# A minibinder against a PemK-like protein from Rhodobacterales

The binder covers a surface of this PemK-like protein where a helix lies beside β-strands and their loops, exposing hydrophobic and aromatic side chains with charged ones around them. The starting design, an 80-residue minibinder, meets it mainly through its first strand and first helix. All structures and binding outcomes here are computed, not measured.

Target sequence: MTDSDTPKIGQVWRYPYLWSHEADAGRIEGAKQRPTAVSLLTTNKEGEDVVMLVPLTTLDPAGNPFAVKVPETELRRAGLDPAVQAWVIANEYNFEAYKRTYYLEPGAHQGQFSSMFIKLVQGKMVEAIKSRKAKGVSRN

Starting design: MKLIKKATIDFSKYKGENEEEVWRQLETIFAALLYYRINKDKEKVDKKEAKEFKREVKKAVKILKKAGVNVELEEVEFNN

A model of the two together, with the target as the first chain:
Amino acid sequence: MTDSDTPKIGQVWRYPYLWSHEADAGRIEGAKQRPTAVSLLTTNKEGEDVVMLVPLTTLDPAGNPFAVKVPETELRRAGLDPAVQAWVIANEYNFEAYKRTYYLEPGAHQGQFSSMFIKLVQGKMVEAIKSRKAKGVSRN
Amino acid sequence: MKLIKKATIDFSKYKGENEEEVWRQLETIFAALLYYRINKDKEKVDKKEAKEFKREVKKAVKILKKAGVNVELEEVEFNN
Repeated sequence: MTDSDTPKIGQVWRYPYLWSHEADAGRIEGAKQRPTAVSLLTTNKEGEDVVMLVPLTTLDPAGNPFAVKVPETELRRAGLDPAVQAWVIANEYNFEAYKRTYYLEPGAHQGQFSSMFIKLVQGKMVEAIKSRKAKGVSRN
Repeated sequence: MKLIKKATIDFSKYKGENEEEVWRQLETIFAALLYYRINKDKEKVDKKEAKEFKREVKKAVKILKKAGVNVELEEVEFNN
């Protein structure tokens, strides 16, 4: 894996995201690949990547206060069709910790959100965590 | 004041017990890391809010250690 394939905060990747309700139903793999954003990056003691990933959706979030509408300019940055409305769902995340391999395929990133936009998403994630409304799924 | 720039999380001794509480404490760590990323380029941060994050993270690290999850923190000085 080259440095160009290492995840970076704000990058949007095609990723087999596993929703919390799917995990609660006993599923261990996502049904399909979807755009996801890298919201946080750190490492474990063994040097393995620890990534926090949030999903994008084109389905109307129905008043979810933690959904962040993606502006047209940010859709373009992310490599997405700017004519199709999309939201980042900031109260859900997948988490890969201490895993020796992970599901981010080399060369699969589509683009990268601006620093300003990913910080808005991160702010909504903090709000969701502090209010106990966040739902995380470990992919390990 | 200090913000928490990075956390190194070691699960090698974790046996899978108290999973719900372990996740809650990990989320406290994540929130503090996110807070750093949001605020690292700002001129000023709310001192009370920053102290609250540090206090909660300190508690979380202790609870996680008891569960077999060791967390080492990298802090950075932030001057308002």

## The first strand and the main helix

The first candidate, I9V with E72D, may well bind far less tightly than the starting design in this prediction. Binder residue 9, on the first strand, only grazes the target in either form. Shortening Glu72 on the second strand removes its salt bridge to target Lys45, a plausible cost.

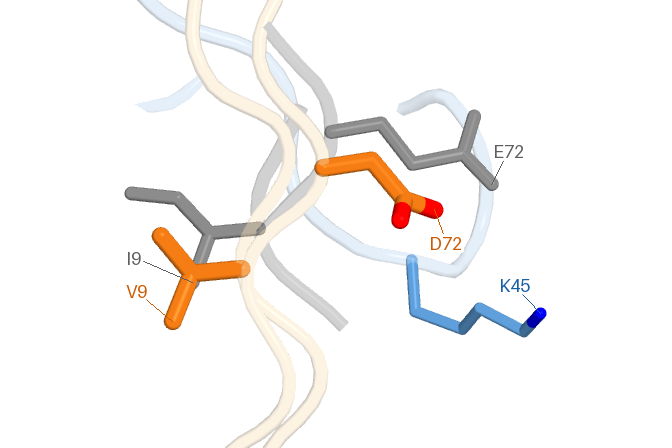
I9V and E72D near target Lys45, with old side chains gray, new ones orange and target residues blue, as in all close-ups. These views use one predicted model apiece and draw its polar contacts as dashes; the text follows the consensus of the predictions, so the two can differ.

Given E27T and L34I, both on the first helix, the binder is predicted to bind much worse. Binder Glu27 hydrogen-bonds to target Tyr93, whereas the shorter threonine only rests against target Ile129. Isoleucine at 34 keeps leucine's partners, target Leu40, Gln122, Met125 and Val126. The lost hydrogen bond is a likely factor, and two β-branched residues may also suit the helix poorly.

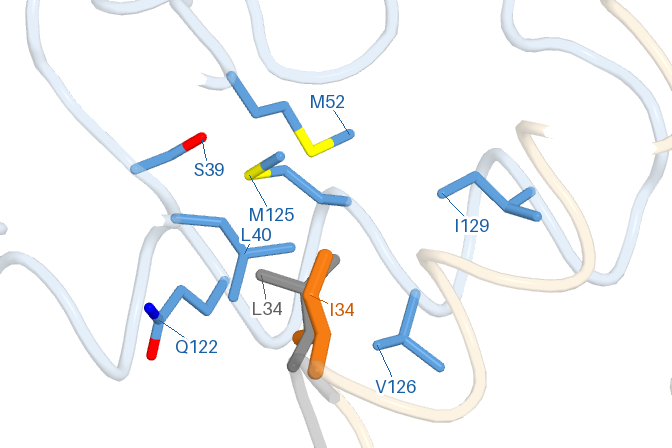
L34I among target Leu40, Gln122, Met125 and Val126.

The F11Y and K65A candidate is expected to show stronger binding than the starting design. In the loop after the first strand, binder Phe11 lies against target Ala97 and Tyr98, while tyrosine merely brushes target Phe95. Position 65, on the second helix, has no lasting contact either way. Binder Phe30 gains target Thr42, but other contacts disappear, so the gain is not clearly explained. This candidate becomes the current lead, with both mutations.

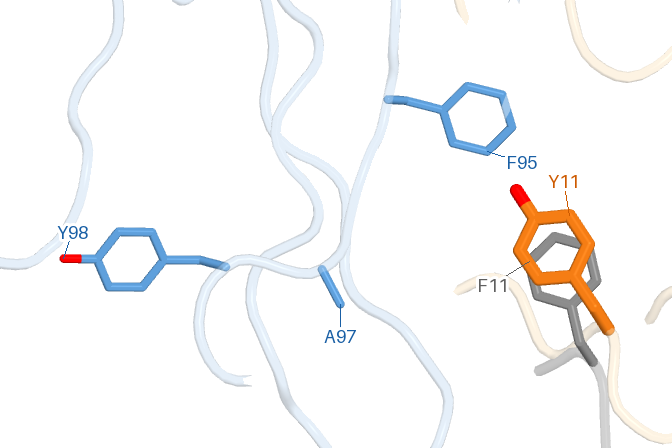
F11Y beside target Phe95, Ala97 and Tyr98.

## Facing target Leu40 and Ile129

With I9L and L34E, the modelled binder may well hold far less tightly than the current lead. It has no reliable pose. In the lead, binder Ile9 touches target Thr42 and pairs its backbone with target Thr43, while binder Leu34 sits among largely hydrophobic side chains. Burying a carboxylate there would probably be costly.

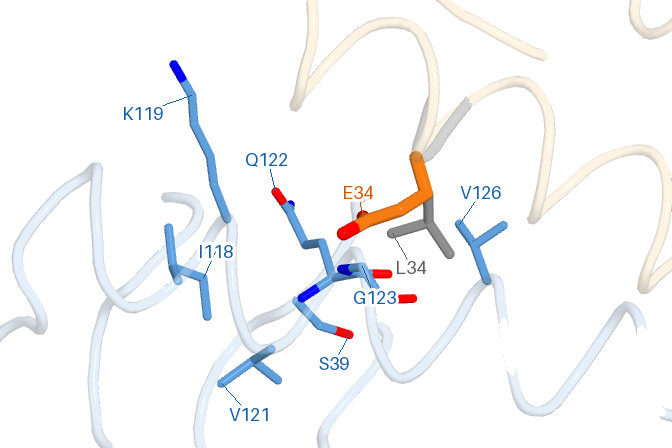
L34E laid onto the earlier design's pose, near target Lys119, Gln122 and Val126.

If the binder receives A31F and L33V, it is predicted to bind much worse, again without a dependable pose. In the lead, these helix residues touch target Ile129 and Leu40, respectively. Phenylalanine may be too bulky for alanine's space, and valine may cover Leu40 less well.

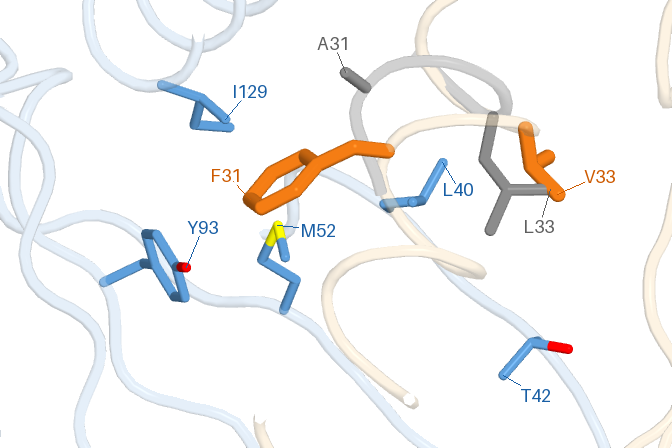
A31F and L33V with target Leu40, Met52, Tyr93 and Ile129.

The Y11L and A31N candidate is expected to show far weaker binding than the current lead. Binder Leu11 gives up tyrosine's faint contact with target Phe95. Asn31 still touches target Ile129 and adds a hydrogen bond to the backbone of target Val126, but binder Glu27 and Phe30 each lose a contact. A larger residue at 31 may nudge the helix out of place.

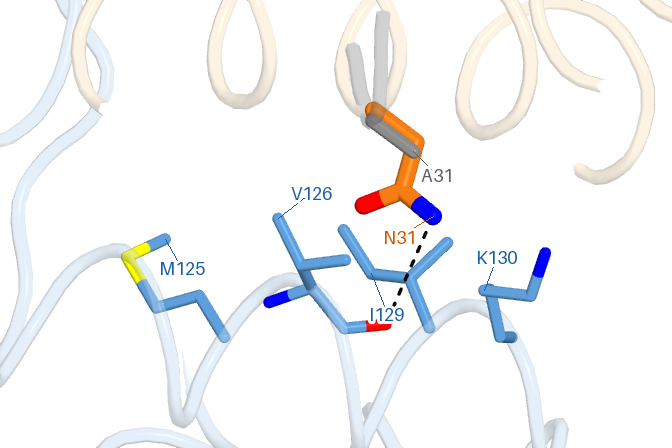
A31N beside target Met125, Val126, Ile129 and Lys130.

Pairing F30W with L33S may well leave predicted binding far below the current lead's. Binder Phe30 nestles among target Leu40, Thr42, Met52 and Tyr93. Tryptophan hydrogen-bonds to Thr42 and reaches target Phe95, but leaves Leu40 and Tyr93, while Ser33 offers Leu40 little nonpolar surface. The binder's first strand also loses its backbone bonds to target Thr43, suggesting a shifted fit.

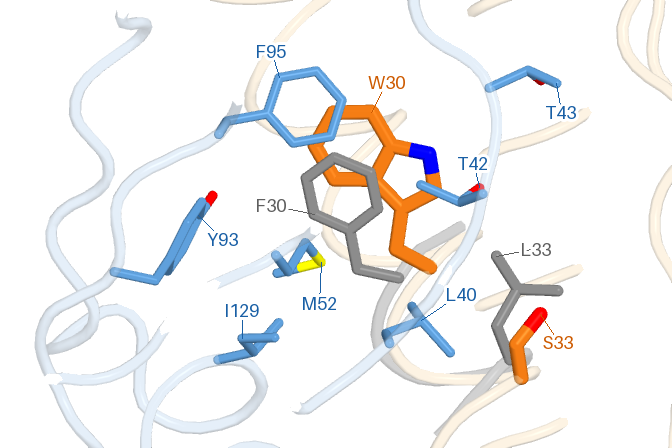
F30W and L33S with target Leu40, Thr42, Met52, Tyr93 and Phe95.

## Around target Thr43 and Tyr93

If the binder is given K6R and W23Q, it is predicted to bind better. On the first strand, Lys6 has no persistent partner, whereas arginine hydrogen-bonds to target Thr43. On the helix, Trp23 lies against target Tyr93, Phe95 and Gly136; glutamine keeps Phe95 and hydrogen-bonds to Tyr93, against which binder Glu27 now also packs. Either new bond could contribute. Both mutations are carried forward in the new lead.

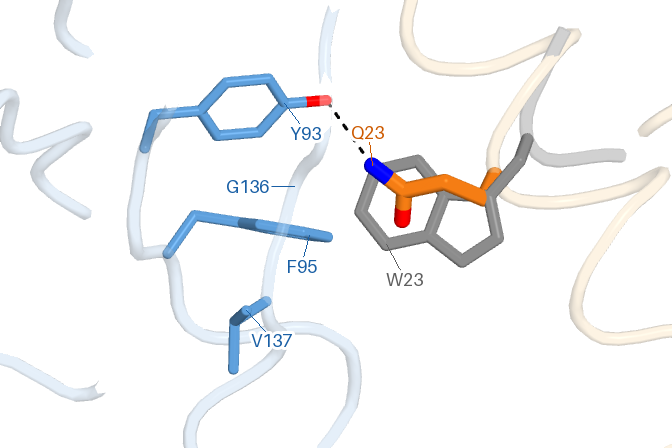
W23Q near target Tyr93, Phe95 and Gly136.

The R6Q and L33D candidate is expected to show much weaker binding than the current lead. Binder Gln6 only skims target Thr43, and binder Ala7 loses its backbone bond to that residue. Asp33 sets a charge against hydrophobic target Leu40, probably a poor exchange for leucine.

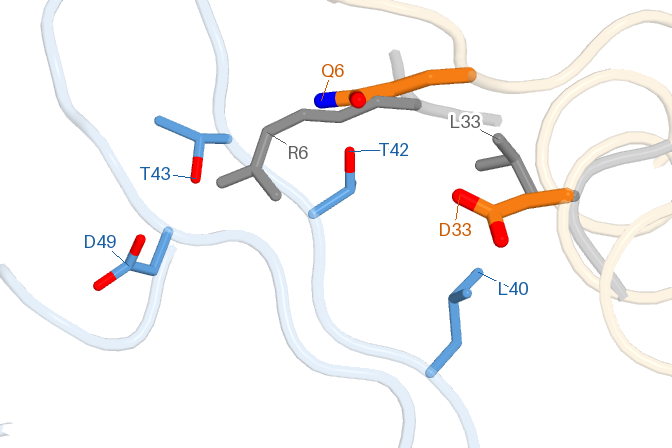
L33D and R6Q with target Leu40, Thr42, Thr43 and Asp49.

## The middle of the main helix

Together, F30V and A31I may well bring a large drop in predicted binding. Binder Val30 retains only target Met52 from phenylalanine's partners. Ile31 reaches target Lys130 as well as Ile129, but binder Gln23, Glu27 and Leu34 all shed contacts. Moving bulk from 30 to 31 seems to unseat the helix.

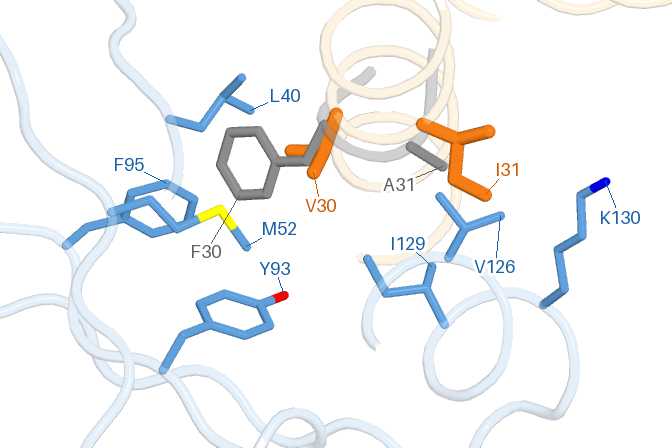
F30V and A31I with target Leu40, Met52, Tyr93, Ile129 and Lys130.

Given Y11L and F30L, the binder is predicted to bind much worse. In the current lead, binder Tyr11 rests on target Tyr98, a contact leucine does not make. Binder Leu30 touches target Met52 and Phe95 but misses Leu40, Thr42 and Tyr93. With tryptophan and valine also losing partners, this site appears to want phenylalanine's shape as well as its hydrophobicity.

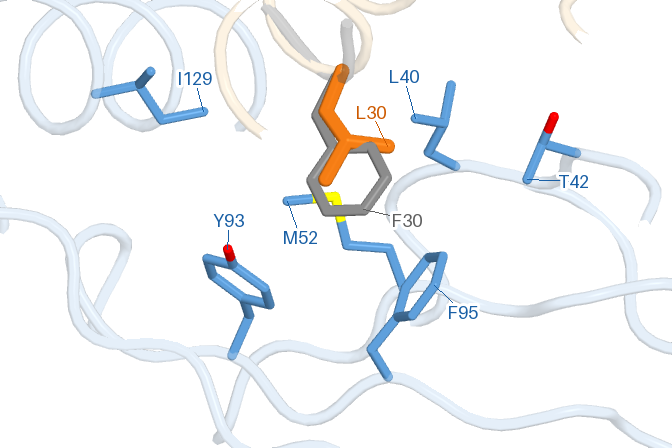
F30L among target Leu40, Thr42, Met52, Tyr93 and Phe95.

## The rim of the interface

The R6E and R37E candidate is expected to show weaker binding than the current lead. Binder Glu6 still hydrogen-bonds to target Thr43, and Glu37, late in the helix, still touches the target's Ile9. However, binder Ile9 and Phe30 lose target Thr42. The charge reversals may disturb the fit indirectly.

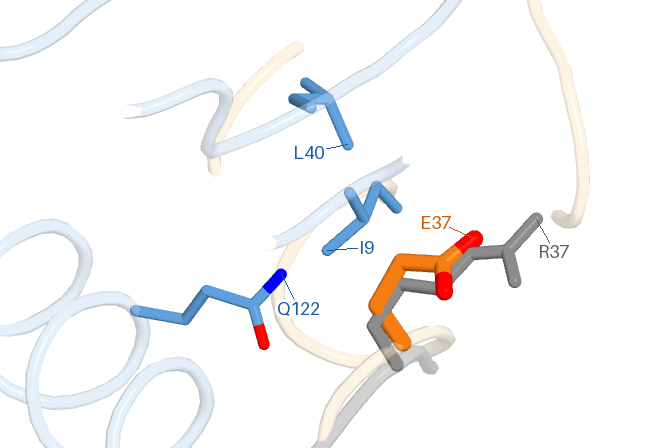
R37E beside target Ile9, Leu40 and Gln122.

With R24K and Y35G, the modelled binder may well hold far less tightly than the current lead. Lysine at 24 leaves a positive charge near target Arg132, just as arginine does, and binder residue 35 hardly meets target Val126 in either form. These contacts explain little, though glycine could destabilize the helix that carries much of the interface.

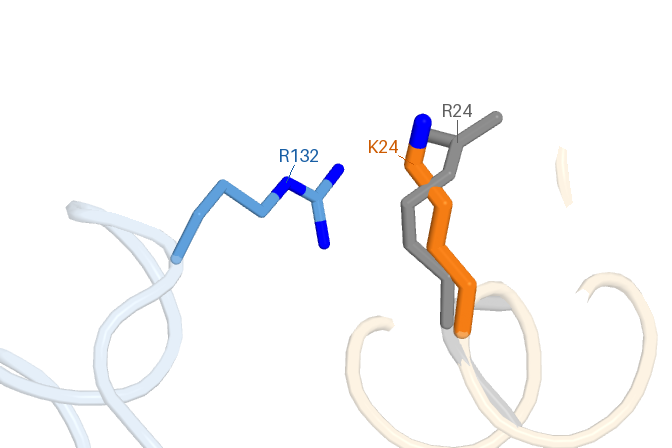
R24K next to target Arg132.

If the binder takes R6Y and Q23W, it is predicted to bind worse. Binder Tyr6 keeps a hydrogen bond to target Thr43, adds one to the backbone of Thr42, and lies along target Leu41 to Thr43. The restored Trp23 touches target Tyr93, Gly136 and Ser138, but lacks glutamine's bond to Tyr93 and its contact with Phe95. Those losses, and binder Phe30's loss of Thr42, may outweigh the added contacts.

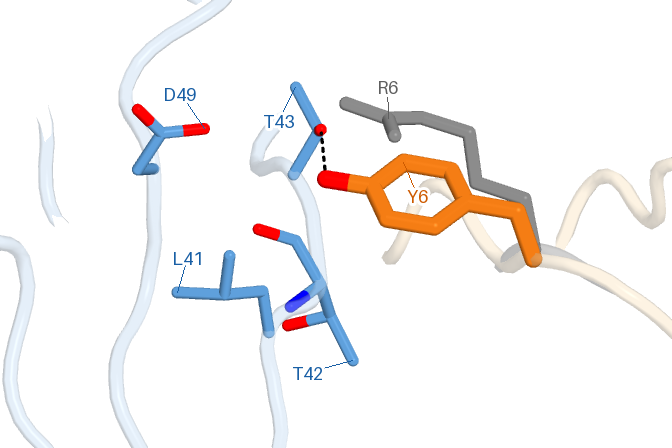
R6Y along target Leu41, Thr42 and Thr43.

The L26K and I38V candidate is expected to show weaker binding than the current lead. Both helix positions keep their partners: 26 grazes target Phe95, and 38 meets target Gln122. The cost may be indirect, as binder Phe30 loses target Thr42 and Tyr93, and binder Lys40 comes near the like-charged target Lys119.

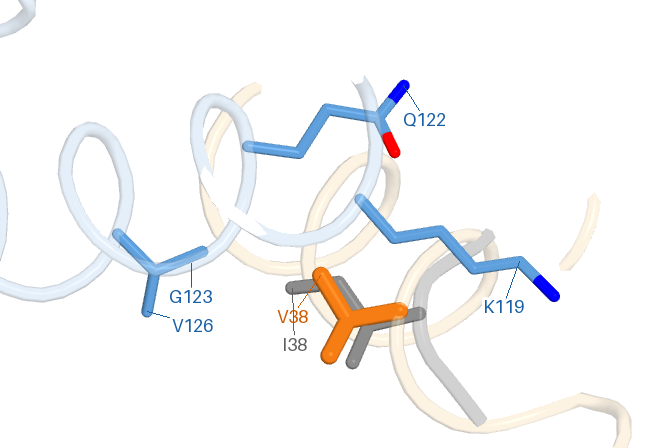
I38V near target Lys119, Gln122 and Val126.

Combining A7V and E49D may well give lower predicted affinity than the current lead's. Binder residue 49, on the second helix, makes no consistent contact either way. Val7 loses alanine's backbone hydrogen bond to target Thr43, and binder Thr8 and Ile9 lose packing too. Loosened strand pairing is the likely cause.

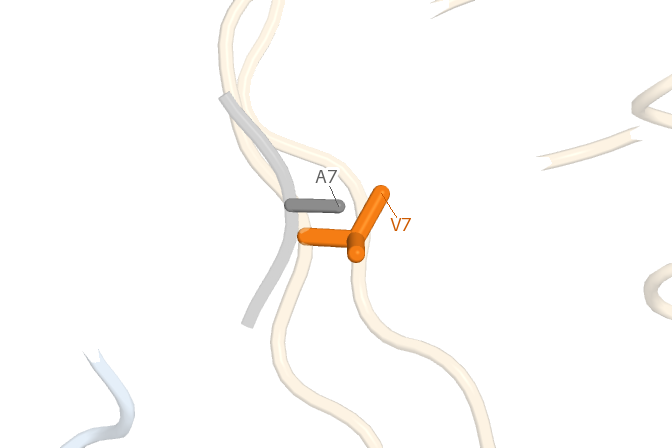
A7V, with no target residue close enough to be drawn.

## What this target wants

The best design carries K6R, F11Y, W23Q and K65A. It is predicted to bind far better than the starting design, with a confidently modelled interface.

Final design: MKLIKRATIDYSKYKGENEEEVQRQLETIFAALLYYRINKDKEKVDKKEAKEFKREVKKAVKILAKAGVNVELEEVEFNN

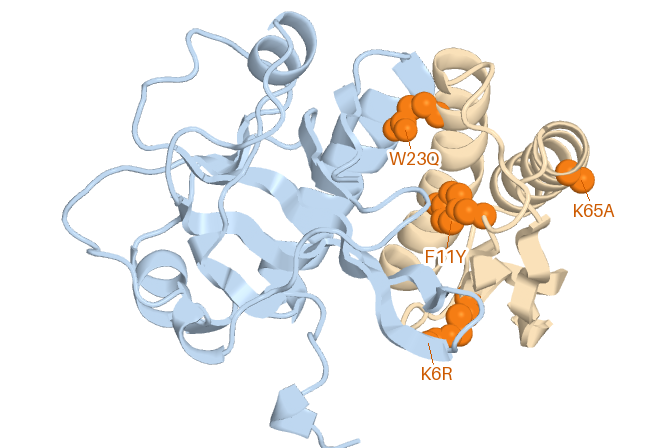
The final complex, target pale blue and binder pale orange, with side chains that differ from the start as orange spheres.

Because mutations always come in pairs, each single-position preference is an inference. The predictions favor a closely fitting hydrophobic face on the binder's first helix: Phe30 against target Leu40, Thr42, Met52 and Tyr93, a small Ala31 against target Ile129, Leu33 on target Leu40, and Leu34 reaching from there to target Gln122, Met125 and Val126.

Around that core, they favor hydrogen-bonding side chains, with binder Gln23 and Glu27 both engaging target Tyr93. Binder Ala7 and Ile9 pair their backbones with target Thr43, which also bonds to binder Arg6. Binder Tyr11 supplies an aromatic contact with target Tyr98, and binder Asp41 a salt bridge to target Lys119.

The predictions disfavor resizing binder residue 30, enlarging 31, putting polar or charged groups at 33 or 34, introducing glycine into the helix, and disturbing the strand pairing. An extra contact at one position is no assurance of better predicted binding, especially when neighboring residues lose theirs.